# Designing a minibinder against ribosomal RNA small subunit methyltransferase A

The target is ribosomal RNA small subunit methyltransferase A from the Terrabacteria group, possibly a single domain of it.

Target sequence: MDSAVIQLLPRVLPNNVSNPAFLSTLISWGFANRRKMLRNNLKNCLDSDRLSQILTQLEINPLARAEDLSLSQWIDLAEKLGQLPKF

Starting binder: DITQEVSAKDGTLYAKFKVPDGVEIDVVVERLSDKAEYLITVTLKNMKGATAEANYLSDDILAVEIFDKDGKPAYTVLVDMEKDRAFLGRQ

Folding the sequences together gives this model.
Amino acid sequence: MDSAVIQLLPRVLPNNVSNPAFLSTLISWGFANRRKMLRNNLKNCLDSDRLSQILTQLEINPLARAEDLSLSQWIDLAEKLGQLPKF
Amino acid sequence: DITQEVSAKDGTLYAKFKVPDGVEIDVVVERLSDKAEYLITVTLKNMKGATAEANYLSDDILAVEIFDKDGKPAYTVLVDMEKDRAFLGRQ
Repeated sequence: MDSAVIQLLPRVLPNNVSNPAFLSTLISWGFANRRKMLRNNLKNCLDSDRLSQILTQLEINPLARAEDLSLSQWIDLAEKLGQLPKF
Repeated sequence: DITQEVSAKDGTLYAKFKVPDGVEIDVVVERLSDKAEYLITVTLKNMKGATAEANYLSDDILAVEIFDKDGKPAYTVLVDMEKDRAFLGRQ
């Protein structure tokens, strides 16, 4: 039964996130109910069919839950959603 | 289901995650100054050979990526030091 301890100083990514507050809010919404699909947790901001199309465009499983997204996928999603006109 | 406990005290956030497969991930994020400078300590149980990296997504939002012994992404911990929240994603 092994444990490991790793200490890290965070690095600044080469390309900063353009809207960190939106990214944080988006992640909080996505994790609101861990058992629900991401598109269902985000229904208050975007129609589920439109979110499924956007997820597919980003090569993300449209049935994914928040926990299934990689860091790069979260960043890509936040950038794409931030570009959409209001609805 | 993943269980989690997240708390904060005196500028330090403590997050503990227990994964059903027996992996345990403890993340402690300590503020080093009045600025957004942090030290992250990751304790991994039952995940031999794992490595980790940390990045700022913003001043107050951190990402910790955890890789298995083969270098493949296994987990991501997202930490919001402004709202004192943390979330565990599985790859």

All the structures and binding outcomes that follow are computed by a model, and none is measured.

## The binder's central strands and their surroundings

What happens if the first trial places an aromatic ring on binder strand 5, with Asn55Tyr? Predicted affinity stays about the same. The asparagine rests against target Leu13, and the larger tyrosine reaches target Arg11 as well. Binder Tyr38 and Leu57 also pick up contacts, yet the wider footprint brings no clear benefit, so the starting sequence remains the working design.

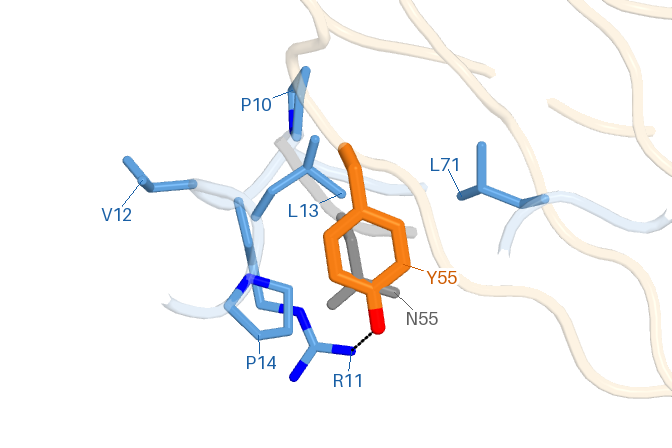
Asn55Tyr near target Arg11 and Leu13, with the old side chain in gray, the new one in orange and target residues in blue. Only one of the repeated predictions is pictured each time, with dashes for its possible hydrogen bonds; a bond that most other predictions lack is treated as absent in the text.

Does adding a hydroxyl on the same strand, with Ala52Ser, matter? Computed binding hardly moves. Alanine and serine both lie against target Ile6, which suggests that a small side chain can be somewhat polar here despite its hydrophobic neighbor. The working design keeps alanine.

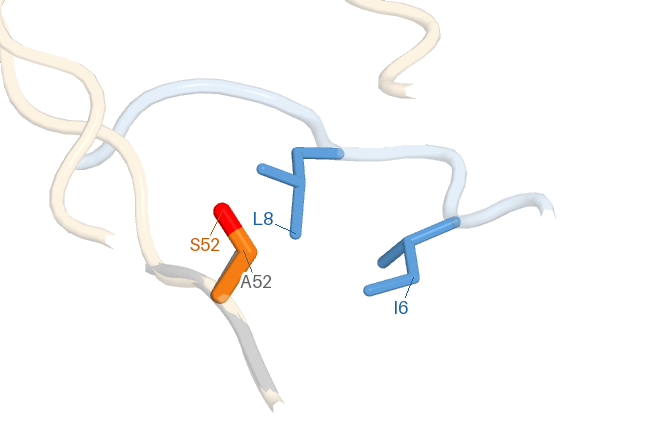
Ala52Ser beside target Ile6 and Leu8.

What about removing a negative charge from binder strand 7, with Asp80Asn? The model finds the binder about as likely to bind as before. Aspartate forms a hydrogen bond with Ser24 in a target helix, and the neutral amide does too. The charge itself appears dispensable, and the swap is not carried forward.

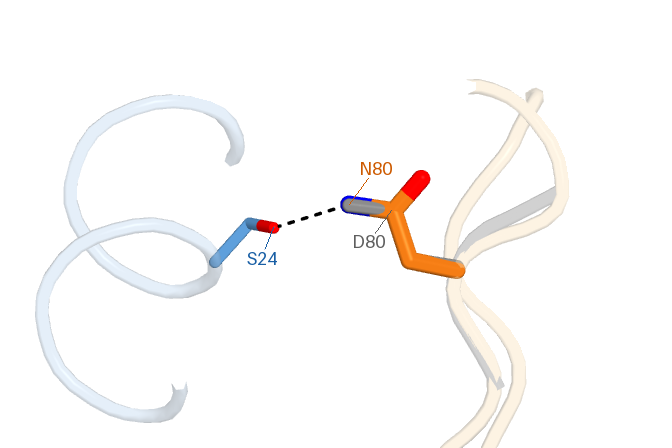
Asp80Asn next to target Ser24.

How does the binder fare when Tyr56Phe takes a hydroxyl off strand 5? There is no appreciable predicted gain or loss. Either ring sits against target Pro10, and the hydrogen bond to target Arg11 runs between backbones, so neither interaction needs the hydroxyl. Tyrosine stays.

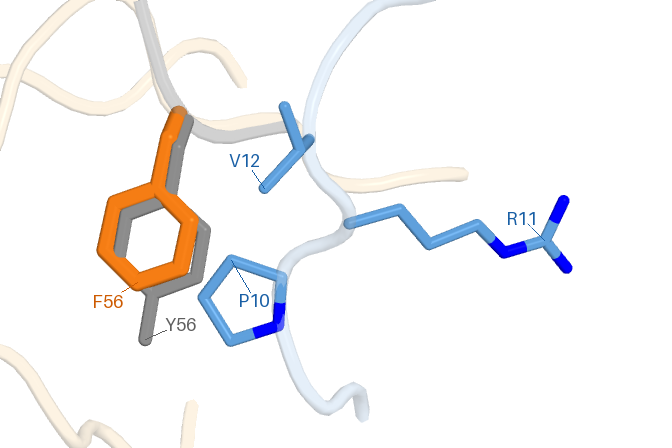
Tyr56Phe with target Pro10, Arg11 and Val12.

Is one extra carbon on binder strand 6, from Val64Ile, enough to register? The modelled interface is about as good as before. Both side chains only graze target Leu8. A few contacts appear elsewhere, including binder Ile40 against that same leucine, but the working design is unchanged.

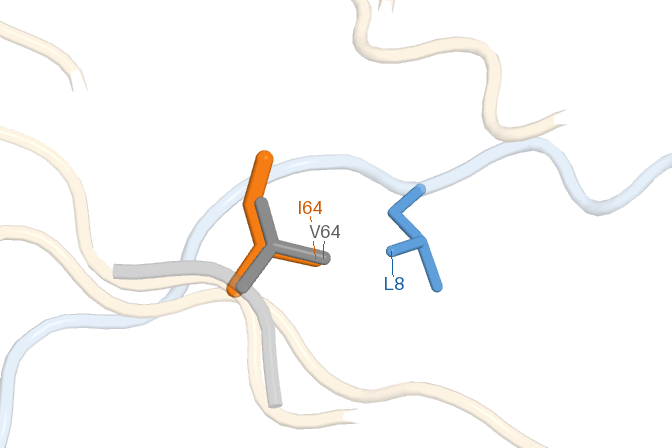
Val64Ile near target Leu8.

What if binder strands 4, 5 and 8 change together, with Leu39His/Leu57Tyr/Phe87Tyr? Predicted affinity is again level, and none of the swaps is kept. Binder His39 adds target Leu9 to its contact with Gln7, while binder Tyr87 adds target Ser28 to Ile27 and Phe31. Binder Tyr57 keeps target Leu71 and trades Leu23 for Leu13, Val17 and Ile75. Meanwhile, binder Thr41 loses its hydrogen bond to target Gln7. These changes may cancel, or each may matter little.

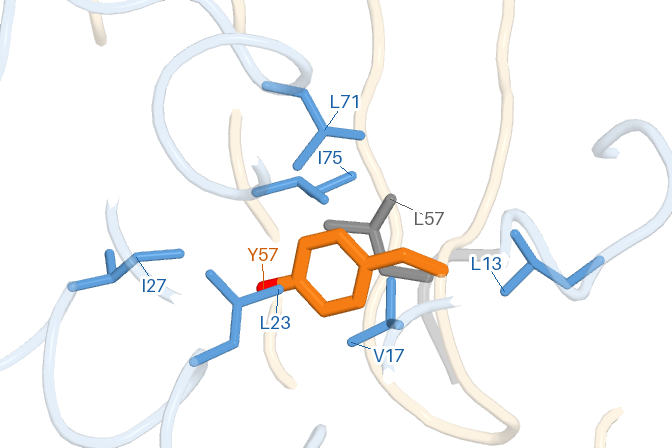
Leu57Tyr among target Leu13, Val17, Leu23, Leu71 and Ile75.

How does Ala54Tyr/Glu65Ser/Arg90Lys, spread over binder strands 5, 6 and 8, turn out? It brings a large predicted loss and is dropped. In the working design, binder Ala54 nestles against target Leu8 and Pro10 and shares a backbone hydrogen bond with Arg11. Binder Glu65 touches target Leu71, and binder Arg90 pairs its backbone with that of target Glu67. The model cannot place the altered binder reliably, so its new contacts are unknown. Crowding by a tyrosine in an alanine's space is plausible, but this trial cannot separate the swaps.

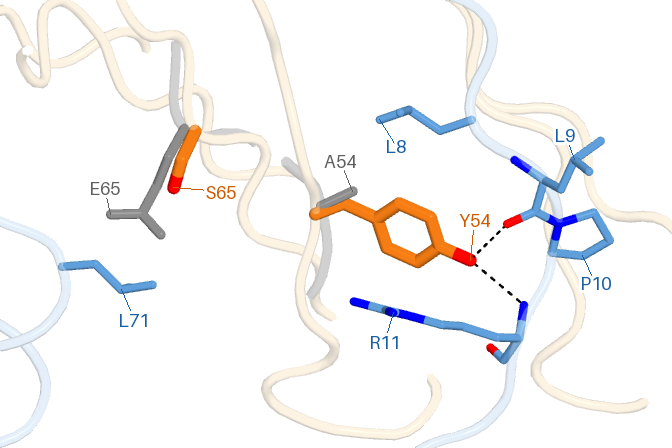
Ala54Tyr and Glu65Ser with target Leu8, Pro10, Arg11 and Leu71.

## Along the target's loop from Pro10 to Val17

What does a long, charged side chain do on binder strand 5, with Asn55Arg? Computed binding goes up, and this becomes the working design. Arginine lies against target Leu13, as asparagine does. Elsewhere, binder Leu39 gains target Leu9, while binder Leu57 and Ile61 lose target Leu71 and Ser24, respectively. The hydrocarbon stem of arginine may suit a leucine neighbor better than a short amide does. Since tyrosine also touches that leucine without helping, the contacts explain the result only in part.

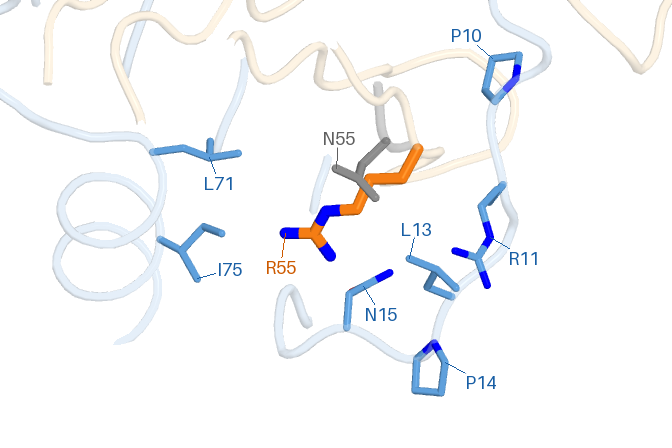
Asn55Arg near target Leu13, Pro14, Asn15 and Leu71.

With binder Arg55 in place, does the more flexible side chain of Leu62Met on strand 6 change anything? Predicted affinity holds steady. Methionine covers target Pro10 just as leucine does, so either nonpolar shape seems acceptable against the proline ring. The working design retains leucine.

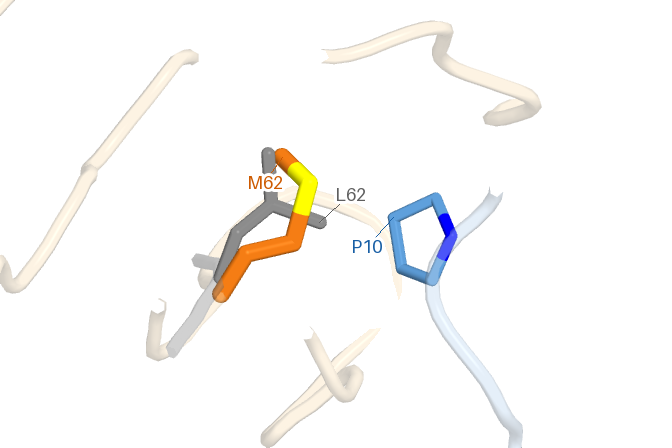
Leu62Met beside target Pro10.

What comes of reworking binder strand 5 with Arg55Ile/Leu57Asn/Ser58Phe? The modelled interface deteriorates sharply, and the set is discarded. Binder Ile55 touches target Arg11 as well as Leu13. At binder position 57, a leucine that only skims the target gives way to an asparagine against target Leu13 and Ile75, hydrophobic side chains that offer an amide no hydrogen bonds. Binder Phe58 loses the serine's contact with target Pro20 and merely brushes Asn15. Either the polar mismatch or the added bulk could be costly, though neither is tested alone.

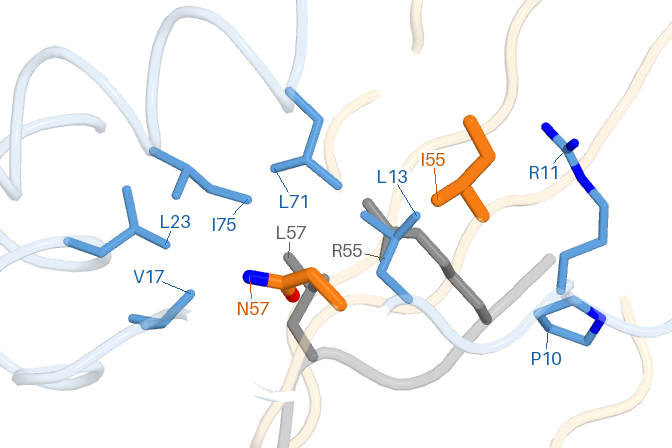
Arg55Ile and Leu57Asn with target Arg11, Leu13 and Ile75.

Where does Glu53Arg/Leu62His/Phe87Leu, on strands 5, 6 and 8, leave the binder? It is less likely to bind, by the model, so the working design stands. The charge reversal at binder position 53 leaves only a glancing contact with target Leu8, as before. Binder His62 still meets target Pro10, with a more polar side chain. Binder Phe87 spans target Ile27, Ser28 and Phe31, whereas leucine reaches only Phe31. Reduced coverage of that helix is one reasonable explanation, though the other swaps may contribute.

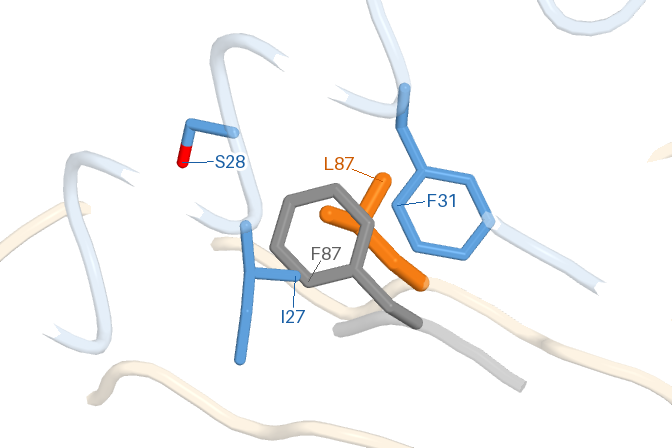
Phe87Leu facing target Ile27, Ser28 and Phe31.

And if a binder loop changes along with strand 5, in Lys48Arg/Ala50Leu/Leu57Ile? Predicted affinity decreases steeply, and all three swaps are left behind. Binder Arg48 turns a simple contact with target Asp2 into a salt bridge, and binder Ile57 meets target Val17 and Leu71 while its backbone bonds to Asn15. However, binder Leu50 finds no stable partner where alanine grazes target Ile6. Binder Thr41 also lets go of target Gln7, and binder Ala54 of target Pro10. The new contacts may come at the price of a poorer fit along the neighboring strands.

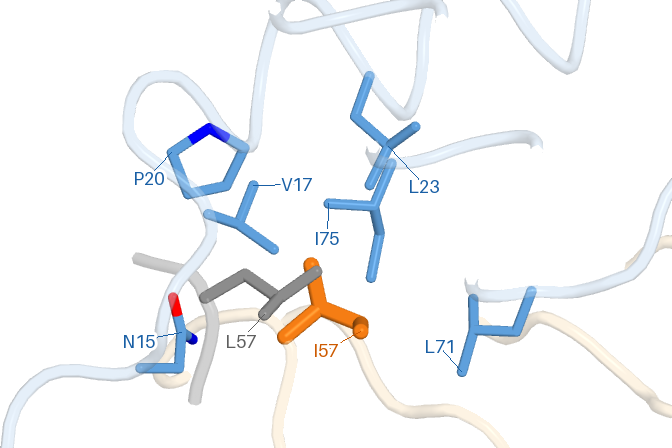
Leu57Ile among target Asn15, Val17, Leu23 and Leu71.

## The target's N-terminal strand and the surfaces beyond it

What does a larger side chain on binder strand 4 bring, with Leu44Tyr? Computed binding is essentially unchanged. The backbone hydrogen bond to target Ala4 survives, and the ring adds contact with target Ala4 and Ile6. Other contacts come and go, with binder Lys83 losing its hydrogen bond to target Thr25. There seems to be room for a ring but little reward for it, and leucine stays.

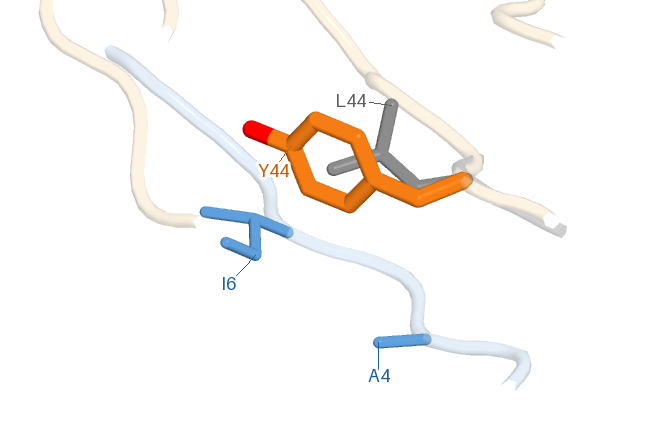
Leu44Tyr alongside target Ala4 and Ile6.

How about Arg55Tyr/Arg85Ser/Leu88Ala, which puts a ring on binder strand 5 and shortens side chains on strand 8? The result is a predicted loss, and the swaps are not kept. Binder Tyr55 reaches target Arg11 and Leu71 in addition to Leu13. Binder Ala88 makes a backbone hydrogen bond to target Arg34, where leucine only skims target Phe31 and Glu67. On the other hand, binder Ser85 lacks the arginine's hydrogen bond to target Ser28. Tyrosine at binder position 55 does no better than asparagine in the first trial, so giving up Arg55 may account for some of the decline.

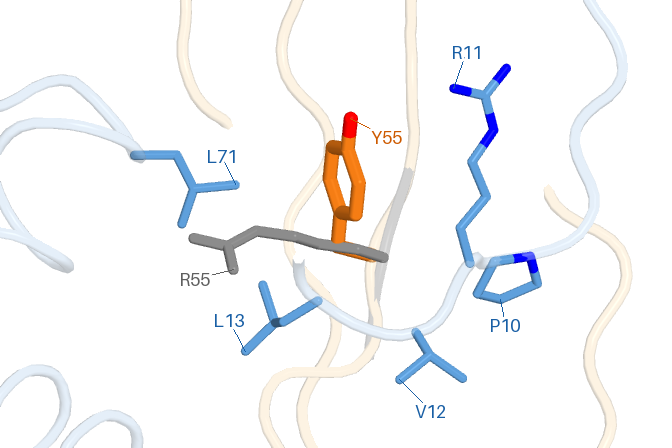
Arg55Tyr near target Arg11, Leu13 and Leu71, with the old binder laid onto the new pose.

Does trimming a carbon from binder strand 4, with Ile40Val, make a difference? The model sees little change in the likelihood of binding. Valine preserves the backbone hydrogen bond to target Leu8 and the contact with Pro10, and also settles against Leu8. Both side chains are beta-branched and well suited to strands, which may be why they are interchangeable here. The working design keeps isoleucine.

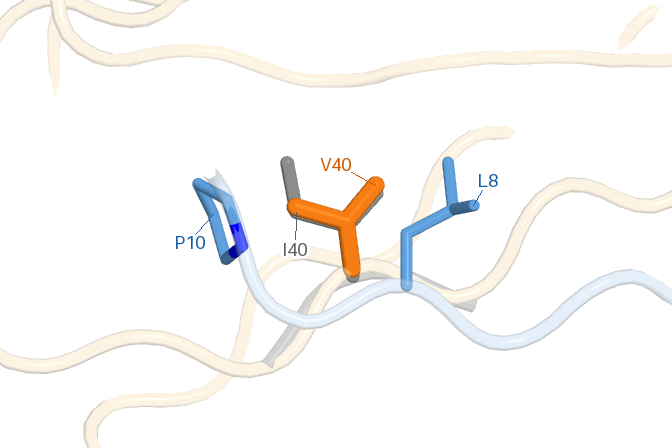
Ile40Val with target Leu8 and Pro10.

What follows from removing a positive charge at the end of that strand, with Lys45Gln? Computed binding goes down a long way, so lysine stays. Both side chains only brush target Asp2 and Ser3, but binder Thr41 loses its hydrogen bond to target Gln7, and binder Gln91 parts from target Ser70. Attraction between the lysine and target Asp2 might help align the strands. The local contacts alone do not explain an effect this large.

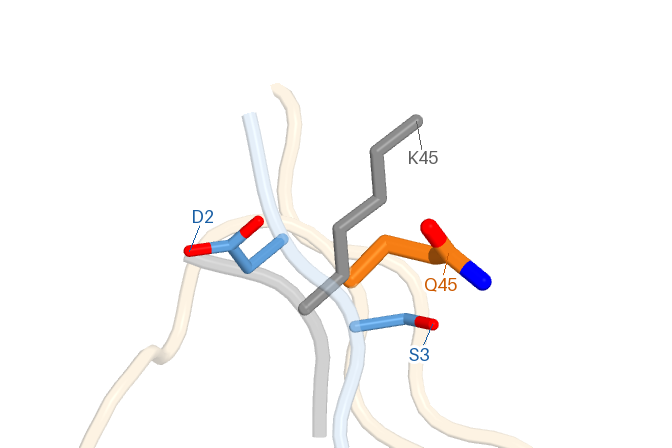
Lys45Gln near target Asp2 and Ser3.

## Where the target's loop meets its helices

What happens when asparagine returns to binder position 55 alongside two loop swaps, in Asp21Asn/Arg55Asn/Asp59Pro? The modelled interface deteriorates, and the working design stays as it is. Binder positions 21 and 59 have no lasting contact with the target before or after, and Asn55 still touches target Leu13. Undoing the earlier arginine swap is the simplest explanation, although the lost negative charges or a loop stiffened by proline could also matter.

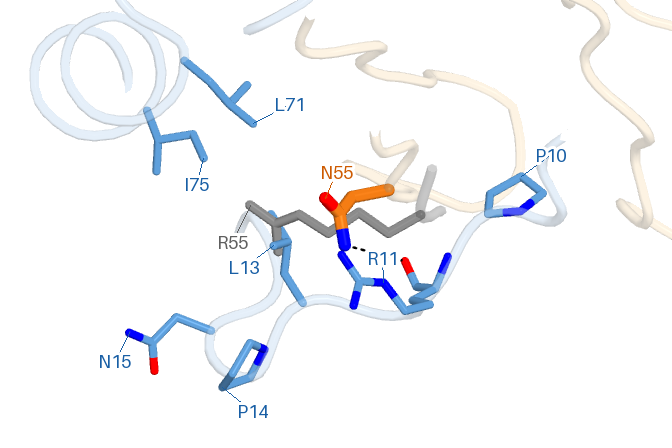
Arg55Asn with target Leu13, Pro14, Asn15 and Leu71.

How does the binder respond to Arg55Leu/Ile61Leu/Arg85Ile, on strands 5, 6 and 8? Predicted affinity increases, and all three swaps enter the working design. Binder Leu55 lies against target Arg11 as well as Leu13. Binder position 61 shifts from target Pro20 to Leu23 and Ser24, and binder Leu57 regains target Leu71. Binder Ile85 gives up the hydrogen bond to target Ser28, so that bond appears dispensable. A better hydrophobic fit across the loop and helices may be responsible, but no single swap can take the credit.

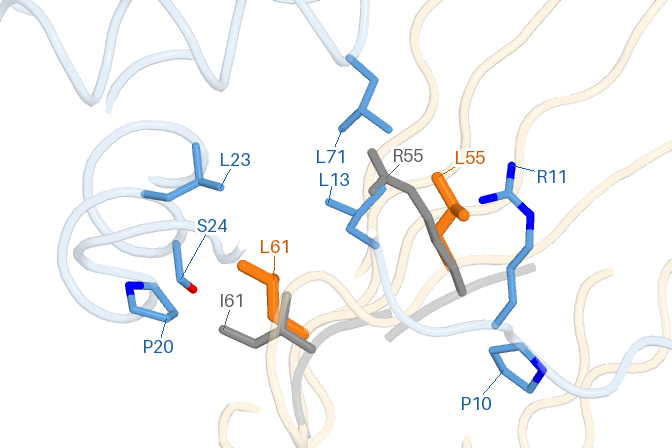
Arg55Leu and Ile61Leu with target Arg11, Leu13, Pro20, Leu23 and Ser24.

What if a small residue on binder strand 6 becomes long and charged, with Ala63Arg? The binder is far less likely to bind, by the model, and alanine is retained. Both residues touch target Leu71, but with arginine present, binder Leu57, Leu61 and Leu78 lose target Leu71, Leu23 and Ile27, respectively. Binder Asp1 gains a salt bridge to target Arg65 while approaching the like charge of target Glu67. The arginine probably pries apart a hydrophobic patch that a methyl group allows to close.

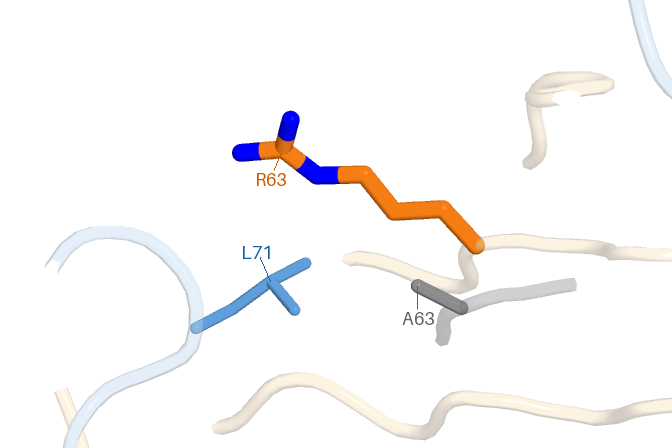
Ala63Arg against target Leu71.

## The interface as a whole

The best design differs from the start by Asn55Leu/Ile61Leu/Arg85Ile. Its predicted gain over the starting binder is large, and the model is confident of its interface.

Final binder: DITQEVSAKDGTLYAKFKVPDGVEIDVVVERLSDKAEYLITVTLKNMKGATAEALYLSDDLLAVEIFDKDGKPAYTVLVDMEKDIAFLGRQ

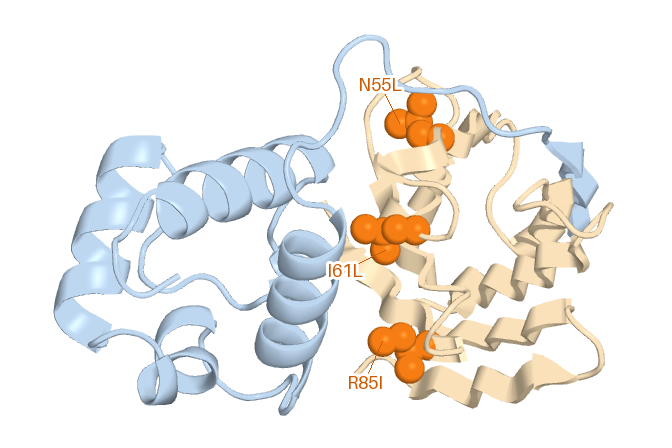
The whole final complex, with the target in pale blue, the binder in pale orange and side chains that differ from the start as orange spheres.

So what does this target want from a binder? The predictions favor a strand that pairs with its N-terminal segment, here through the backbones of binder Ile40, Val42, Leu44 and the adjoining Asn46. Some side chains along it can vary, but lysine is strongly preferred to glutamine at binder position 45.

Against the target's loop, the predictions favor keeping a small binder Ala54 and an aromatic ring at 56. Position 55 does best with arginine, which helps on its own, or with leucine accompanied by Leu61 and Ile85. Over target Leu23, Ile27, Phe31 and Leu71, they favor a nonpolar binder surface made of leucines at 57, 61 and 78, a small alanine at 63 and an aromatic ring at 87. Beside it, aspartate or asparagine at binder position 80 supplies a hydrogen bond to target Ser24.

The clearest binder swaps to avoid are Ala63Arg and Lys45Gln. Bulky residues at 50, 54 or 58, asparagine or isoleucine at 57, and loss of the ring at 87 are also suspect, though only from combined swaps. Extra contacts alone often leave predicted affinity unchanged, so the side chains to favor are those that suit their neighbors and leave the rest of the interface seated.